# A nanobody against a bacterial copper monooxygenase domain protein

The surface our binder covers is a set of strands rich in hydrophobic side chains, bordered by loops that carry prolines and charged residues. It belongs to a bacterial copper type II ascorbate-dependent monooxygenase C-terminal domain-containing protein, and our sequence may be just one domain of it.

Here is the target: MYAASTVVFRIPPGKADYAVKAQHRFQRDGLLLSLQPHMHYRGKSFRYEAQYPDGRKELLLNVPDYDFNWQHKYVFAEPKWLPRGTTLRAIGVYDNSAANPYNPDPTKEVFFGLQSEEEMFIGYFGVIWNAPKSAAKD

And here is the starting nanobody: EVQLVESGGGQVETGGSLRLSCQASGSIFSELIMAWFRQRPGKEREFVATIWGPEGTTTYGSSVKGRFTISRDNAKSTVYLQMNSLKPEDTAVYYCYAQKGDDPSWGQGTQVTVSS

A model of the two together, with the target as the first chain:
């Protein structure tokens, strides 16, 4: 299991729309099997985008209503081939306001942490490396 | 280093069945992504099927979905490919694949030939 992730973020107290981004640059061709967003209770939304070596961008997954208590692994119906040099980007939004009913403490500035009252930003993905491009799929 | 030993290839008539096996050694089997690839004559190597994760999640290539079944036996460190309703276009060298973290390993391949 690989990830586009970061531990470098500070979510201000009360901030309703705090964006975090992370990425993973493919050093090898890969067959992308699955995507699994991971944030804690302040997680509001999460999406994955691919930026190909030629600069073209593609939305791979959008989770507009993220729920920590219902973390879903999204398995591709067919694996998605991504060439070496593709950047897989994870983009998430947190809600650290009092309007978020799951927020443990809206008065707290929030950093990376392992416990659920802290936060994580992890765009997990499953991949098979060194996979050749399928000629049958274009 | 993961070592892979394939078996079960051979010749079969159209509509027939074959079961490929691949035994893995040199790592904890339940932590591996196991897969089958194939190389048809004159074509690039292509994805066939994978089994991965603790629940045994499976994904198939579109050309084999519904006809092929990947499975594993964790106690024997073995992955299988049950190939049913075989067609001449399934003729290929079939390769077992294992991935430990970001370290891929390939078997030497086993020939499957489907005759008319």
């Amino acid at each position: 299991m690989y990830a586009a992730s970061t531990v470098v973020f500070r979510i201000p107290p009360g901030k309703a729309d705090y964006a975090v981004k992370a990425q993973h640059r493919f050093q090898r061709d890969g067959l992308l099997l699955s995507l699994q967003p991971h944030m804690h209770y302040r997680g509001k939304s999460f999406r994955y985008e691919a930026q190909y070596p030629d600069g073209r961008k593609e939305l791979l997954l959008n989770v507009p209503d993220y729920d920590f208590n219902w973390q879903h692994k999204y398995v591709f119906a067919e694996p998605k081939w991504l060439p070496r040099g593709t950047t897989l980007r994870a983009i998430g939004v947190y809600d650290n306001s009092a309007a978020n009913p799951y927020n443990p403490d809206p008065t707290k500035e929030v950093f990376f942490g392992l416990q659920s009252e802290e936060e994580m930003f992890i765009g997990y993905f499953g991949v098979i490396w060194n996979a050749p491009k399928s000629a049958a799929k274009d | 280093e993961v070592q892979l030993v394939e078996s079960g290839g051979g010749q079969v008539e159209t509509g027939g069945s074959l079961r490929l096996s691949c035994q893995a050694s040199g790592s904890i089997f339940s932590e591996l992504i196991m897969a089958w690839f194939r190389q048809r004559p004159g074509k690039e190597r292509e994805f066939v099927a994978t089994i991965w994760g603790p629940e045994g999640t499976t994904t198939y290539g579109s050309s084999v979905k519904g006809r092929f079944t990947i499975s594993r036996d964790n106690a024997k460190s073995t992955v299988y490919l049950q190939m049913n309703s075989l067609k001449p276009e399934d003729t290929a060298v079939y390769y077992c694949y294992a991935q430990k973290g970001d370290d891929p390993s390939w078997g030497q391949g086993t020939q499957v030939t489907v005759s008319s």

We number each chain sequentially, without an antibody numbering scheme. Every structure and every change in binding is a computed prediction, and none has been confirmed by measurement. Each design makes one edit to the best binder so far, which we call the reference.

## CDR2 and the face of the strands

Let's begin with leucine in place of Trp52, in the binder's CDR2. Relative to the reference, this edit is likely to be highly detrimental to binding. The tryptophan lies against the target's Leu33, Ser34 and Lys73, whereas the leucine design finds no reliable placement. Leucine is hydrophobic too, but it probably cannot cover the same area as a broad, flat ring.

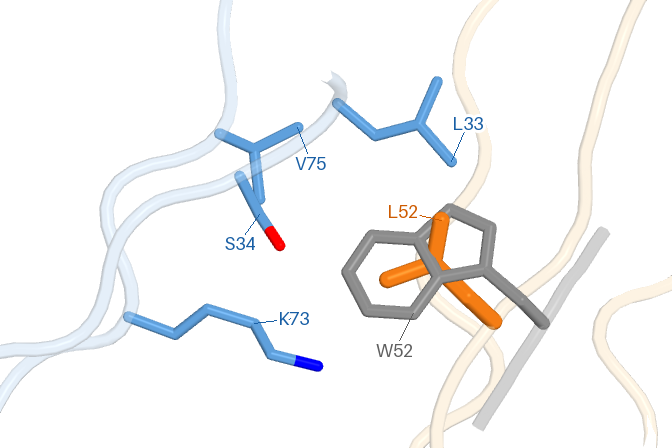
Leucine in place of Trp52 near the target's Leu33, Ser34, Lys73 and Val75, with the old side chain gray, the new one orange and the target's residues blue. Here and below, any dashes link polar atoms that lie close in one sampled model; a bond that most other predictions lack is treated as absent in the text.

Nearby, we try glutamine in place of Thr50. Our calculations predict much weaker binding. The threonine nestles against the target's Leu33 and Ile128, and with glutamine the complex becomes uncertain. A longer side chain ending in a polar amide may be hard to accommodate beside two hydrocarbon neighbors.

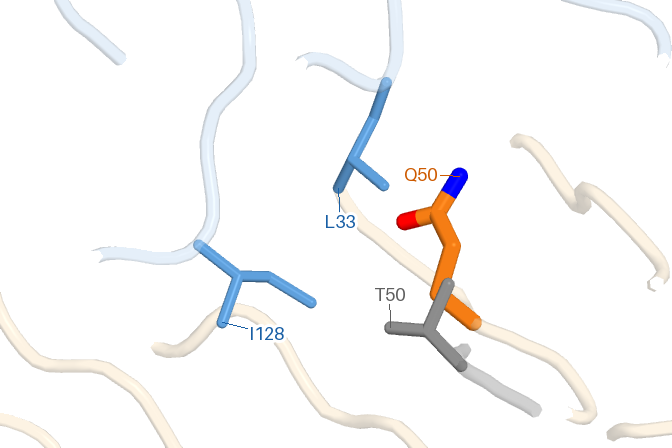
Glutamine in place of Thr50, with the target's Leu33 and Ile128.

## CDR3 and CDR1

The variant with glutamate in place of Asp102, in CDR3, is expected to keep about the affinity of the reference. The aspartate forms a salt bridge with the target's Arg28 and a hydrogen bond with its Tyr2, and its backbone bonds to both. Glutamate gives up those backbone bonds, keeps the salt bridge and a bond to Tyr2, and reaches the target's Trp129. The shared negative charge may matter more than the exact length.

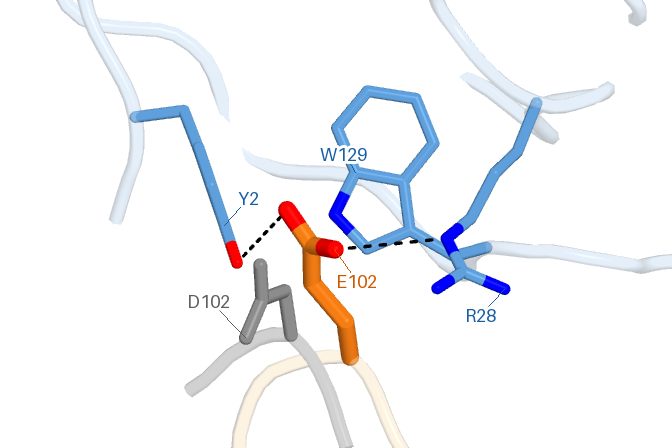
Glutamate in place of Asp102, with the target's Tyr2, Arg28 and Trp129.

With threonine in place of Ile28, in CDR1, the modelled binder grips the target about as tightly. Neither side chain makes a lasting contact with the target, which is presumably why added polarity matters so little here.

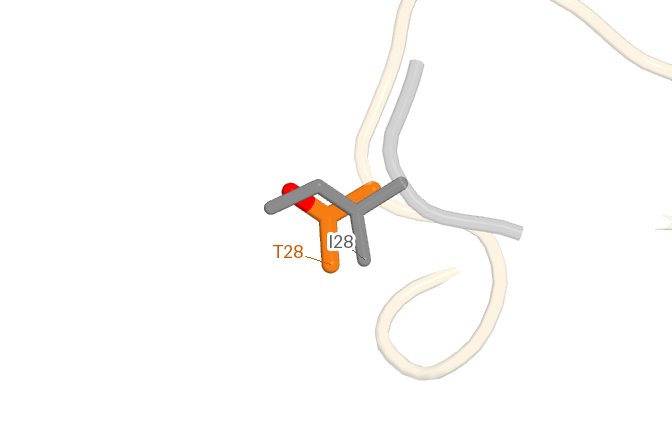
Threonine in place of Ile28, with no target residue close enough to be drawn.

Back in CDR3, isoleucine in place of Gln99 is likely to harm binding severely. The glutamine hydrogen-bonds to the backbone of the target's Val127 and Trp129, and also leans on Trp129. With isoleucine, no convincing complex emerges. Even a hydrophobic strand has polar backbone groups, and a hydrocarbon side chain cannot serve as their partner.

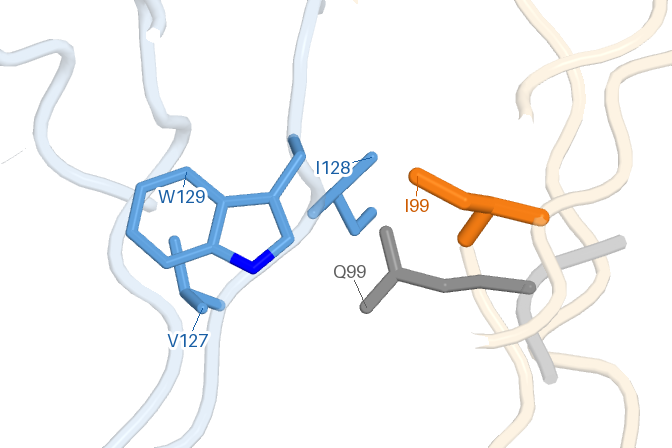
Isoleucine in place of Gln99, with the target's Val127, Ile128 and Trp129.

Next comes leucine in place of Ala35, in CDR1, and the computed result is a steep drop in binding. The alanine only grazes the target's Ile128, and the leucine design has no dependable binding arrangement. A light contact need not mean spare room: the larger side chain may crowd the target or the binder's own neighboring residues.

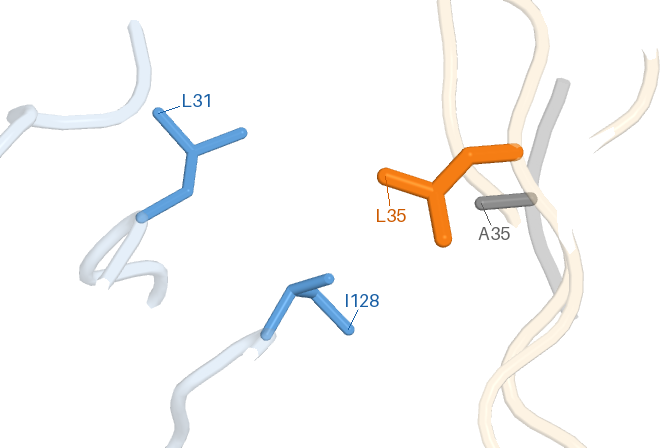
Leucine in place of Ala35, with the target's Leu31 and Ile128.

## CDR2 and the neighboring target loop

The variant with leucine in place of Thr59, in CDR2, is predicted to gain affinity. Threonine rests against the target's Pro79 alone. Leucine keeps that contact and extends to the target's Leu33 and Val75, spanning loop and strand. Its longer, nonpolar side chain seems well matched to this hydrophobic patch. We carry the edit forward, and this design becomes the reference.

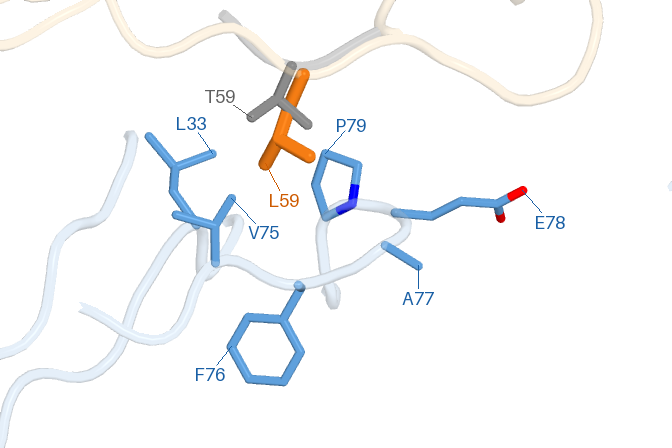
Leucine in place of Thr59, with the target's Leu33 and its loop from Val75 to Pro79.

With tyrosine in place of Trp52, the binder is predicted to grip far less tightly. In the current reference the tryptophan sits on the target's Leu33, while the tyrosine design cannot be placed with confidence. Taken with the earlier leucine, this suggests that neither hydrophobicity nor an aromatic ring is enough. The size and shape of tryptophan's double ring seem to matter.

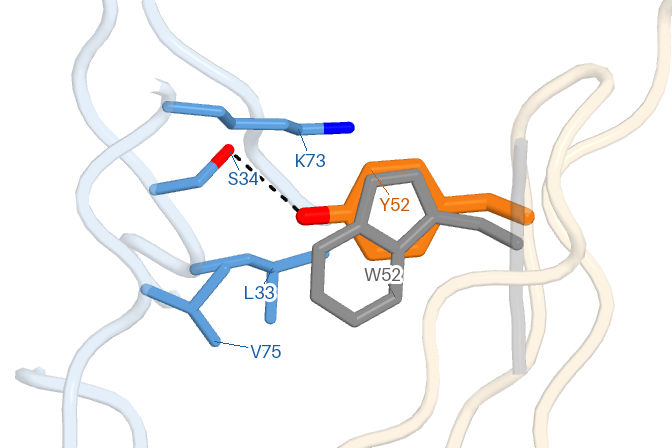
Tyrosine in place of Trp52, with the target's Leu33, Ser34, Lys73 and Val75.

Now consider tyrosine in place of Leu59, which is likely to be very unfavorable for binding compared with the reference. Leucine fits against the target's Leu33, Val75 and Pro79, but tyrosine leaves the binder's position unresolved. A rigid ring with a hydroxyl tip may be too long for this patch.

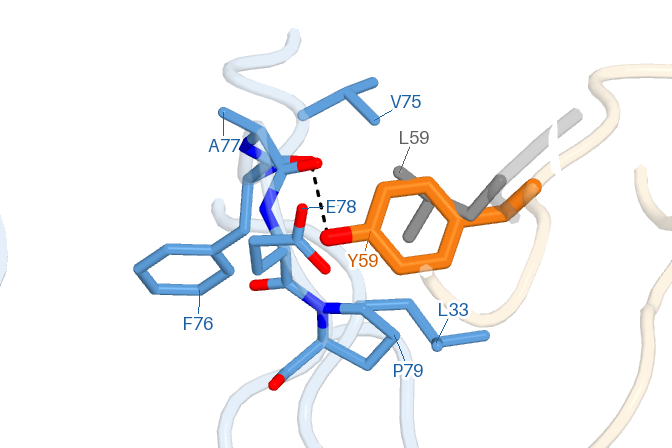
Tyrosine in place of Leu59, with the target's Leu33 and its loop from Val75 to Pro79.

## Around the edge of the strands

For valine in place of Gly101, in CDR3, the calculations predict essentially unchanged binding. Both residues merely brush the target's Tyr2 and Trp129. The added side chain appears to be tolerated without finding anything useful to do, so we keep glycine.

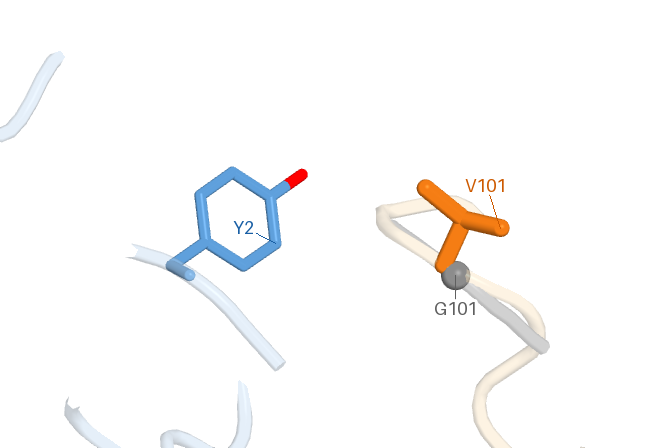
Valine in place of Gly101, with the target's Tyr2.

We return to isoleucine in place of Gln99, now with Leu59 in the binder. This variant is expected to lose a great deal of affinity. The glutamine touches the target's Ile128 and Trp129 and bonds to the backbone of Val127 and Trp129. Isoleucine again yields no trustworthy complex, so the extra contacts in CDR2 apparently cannot make up for those hydrogen bonds.

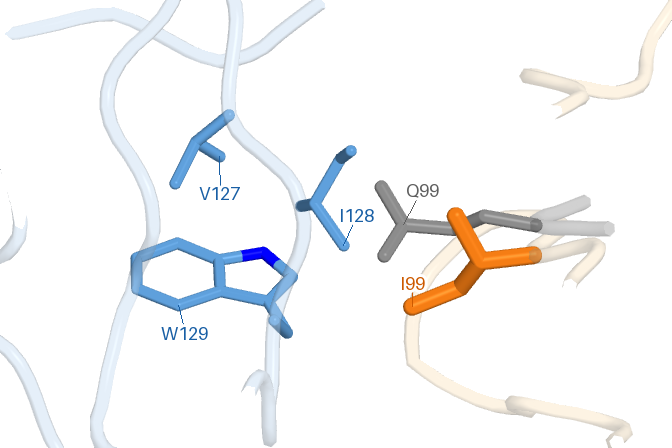
Isoleucine in place of Gln99, with the target's Val127, Ile128 and Trp129.

## The hydrophobic surface and its rim

With valine in place of Leu59, the modelled binder holds the target less tightly. Valine touches the target's Glu78 and Pro79 but gives up Leu33 and Val75. Elsewhere the binder's Arg45 picks up a contact with the target's Pro132, without offsetting the loss. Valine is shaped much like the original threonine, and both seem too short to span the patch.

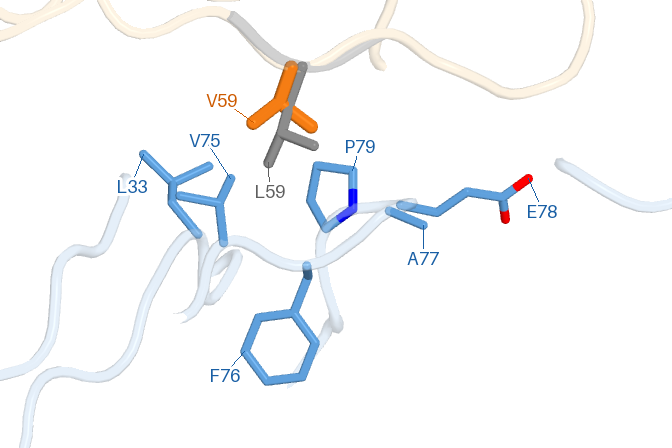
Valine in place of Leu59, with the target's Leu33 and its loop from Val75 to Pro79.

In CDR1, phenylalanine in place of Ile33 is likely to be strongly detrimental to binding. The binder's isoleucine presses against the target's Ile128, and with phenylalanine the model settles on no credible complex. As at binder position 35, extra bulk near Ile128 may disturb an already close fit.

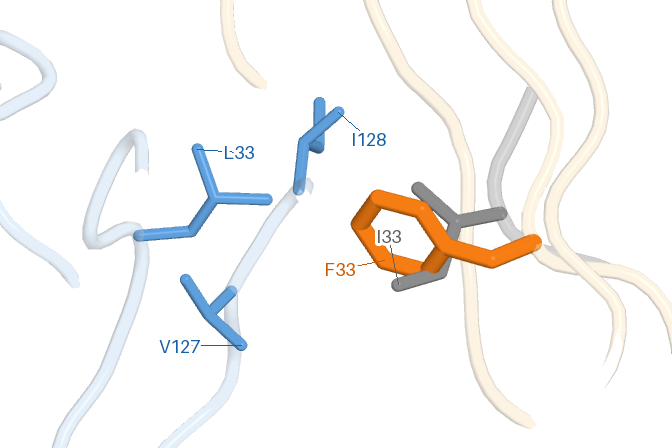
Phenylalanine in place of the binder's Ile33, with the target's Leu33, Val127 and Ile128.

For glycine in place of Pro104, in CDR3, the calculations predict stronger binding. The proline just skims the target's Asn130 and the glycine has no persistent contact, so contacts at this position don't explain the gain. However, the backbone of the binder's Gly101 gains a hydrogen bond to the target's Tyr2. Perhaps removing proline's rigid ring lets the loop settle more favorably. This design becomes the reference, with both Leu59 and Gly104.

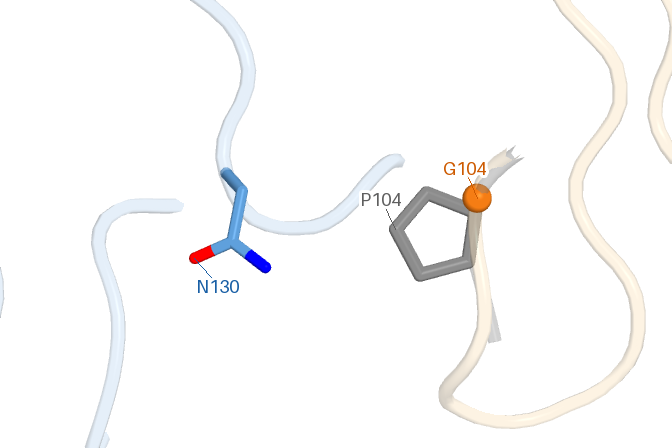
Glycine in place of Pro104, with the target's Asn130.

## Binder position 59 and the target loop

On this background we revisit valine in place of Leu59, and the variant is predicted to lose affinity. Leucine now meets the target's Leu33, Val75, Glu78 and Pro79, while valine retains only Pro79. Once again, reach looks like the missing ingredient.

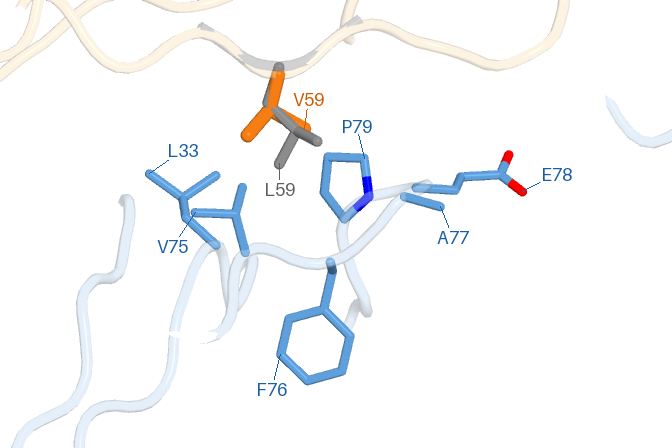
Valine in place of Leu59, with the target's Leu33 and its loop from Val75 to Pro79.

With tyrosine in place of Leu59 on the same background, the computed grip is far weaker. This time there is a complex to inspect, in which tyrosine keeps the target's Leu33 and Val75 but loses Glu78 and Pro79.

Other contacts shift too. The binder's Phe47 and Thr50 gain contact with the target's Ile128, and its Trp52 with the target's Gly126. Meanwhile the binder's Ile33 leaves Ile128, its Thr50 leaves the target's Leu33, and its Glu55 loses a salt bridge with the target's Lys73. The ring seems to fit only by displacing the surrounding interface.

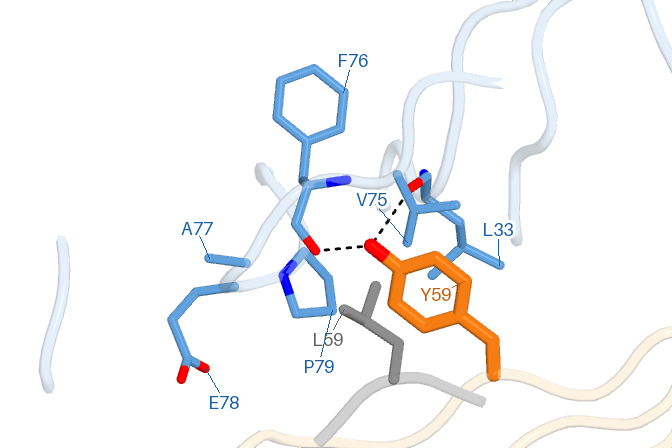
Tyrosine in place of Leu59, with the target's Leu33 and its loop from Val75 to Pro79.

## The interface as a whole

The best design overall carries leucine in place of Thr59 and glycine in place of Pro104. It is predicted to bind far better than the starting nanobody, although its modelled interface is only moderately certain.

Here is its sequence: EVQLVESGGGQVETGGSLRLSCQASGSIFSELIMAWFRQRPGKEREFVATIWGPEGTTLYGSSVKGRFTISRDNAKSTVYLQMNSLKPEDTAVYYCYAQKGDDGSWGQGTQVTVSS

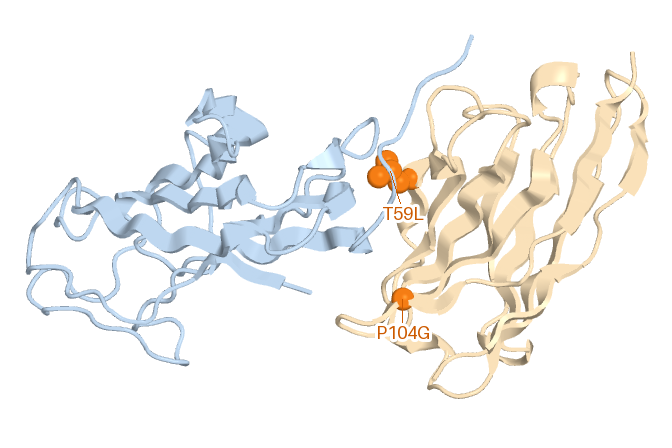
The whole final complex, with the target pale blue, the binder pale orange and the side chains that differ from the start as orange spheres.

So what does this target want? Over its strands, the predictions favor closely fitted side chains: the binder's Trp52 and Thr50 on the target's Leu33, the binder's Ile33 on the target's Ile128, and a small alanine at binder position 35. At binder position 59 they favor leucine, which links strand and loop where threonine and valine seem too short and tyrosine too bulky. The binder's Phe37, Phe47 and Tyr97 add aromatic contacts, though no edit tests them.

In CDR3, the predictions favor glutamine at position 99 to bond with the target's backbone, and either acidic residue at 102 facing the target's Arg28 and Tyr2. Glycine is preferred to proline at binder position 104, possibly for its flexibility, while binder positions 28 and 101 tolerate the edits tried. The predictions argue against trading Trp52 for a smaller side chain, enlarging binder positions 33, 35 or 50, or replacing the amide of Gln99 with hydrocarbon.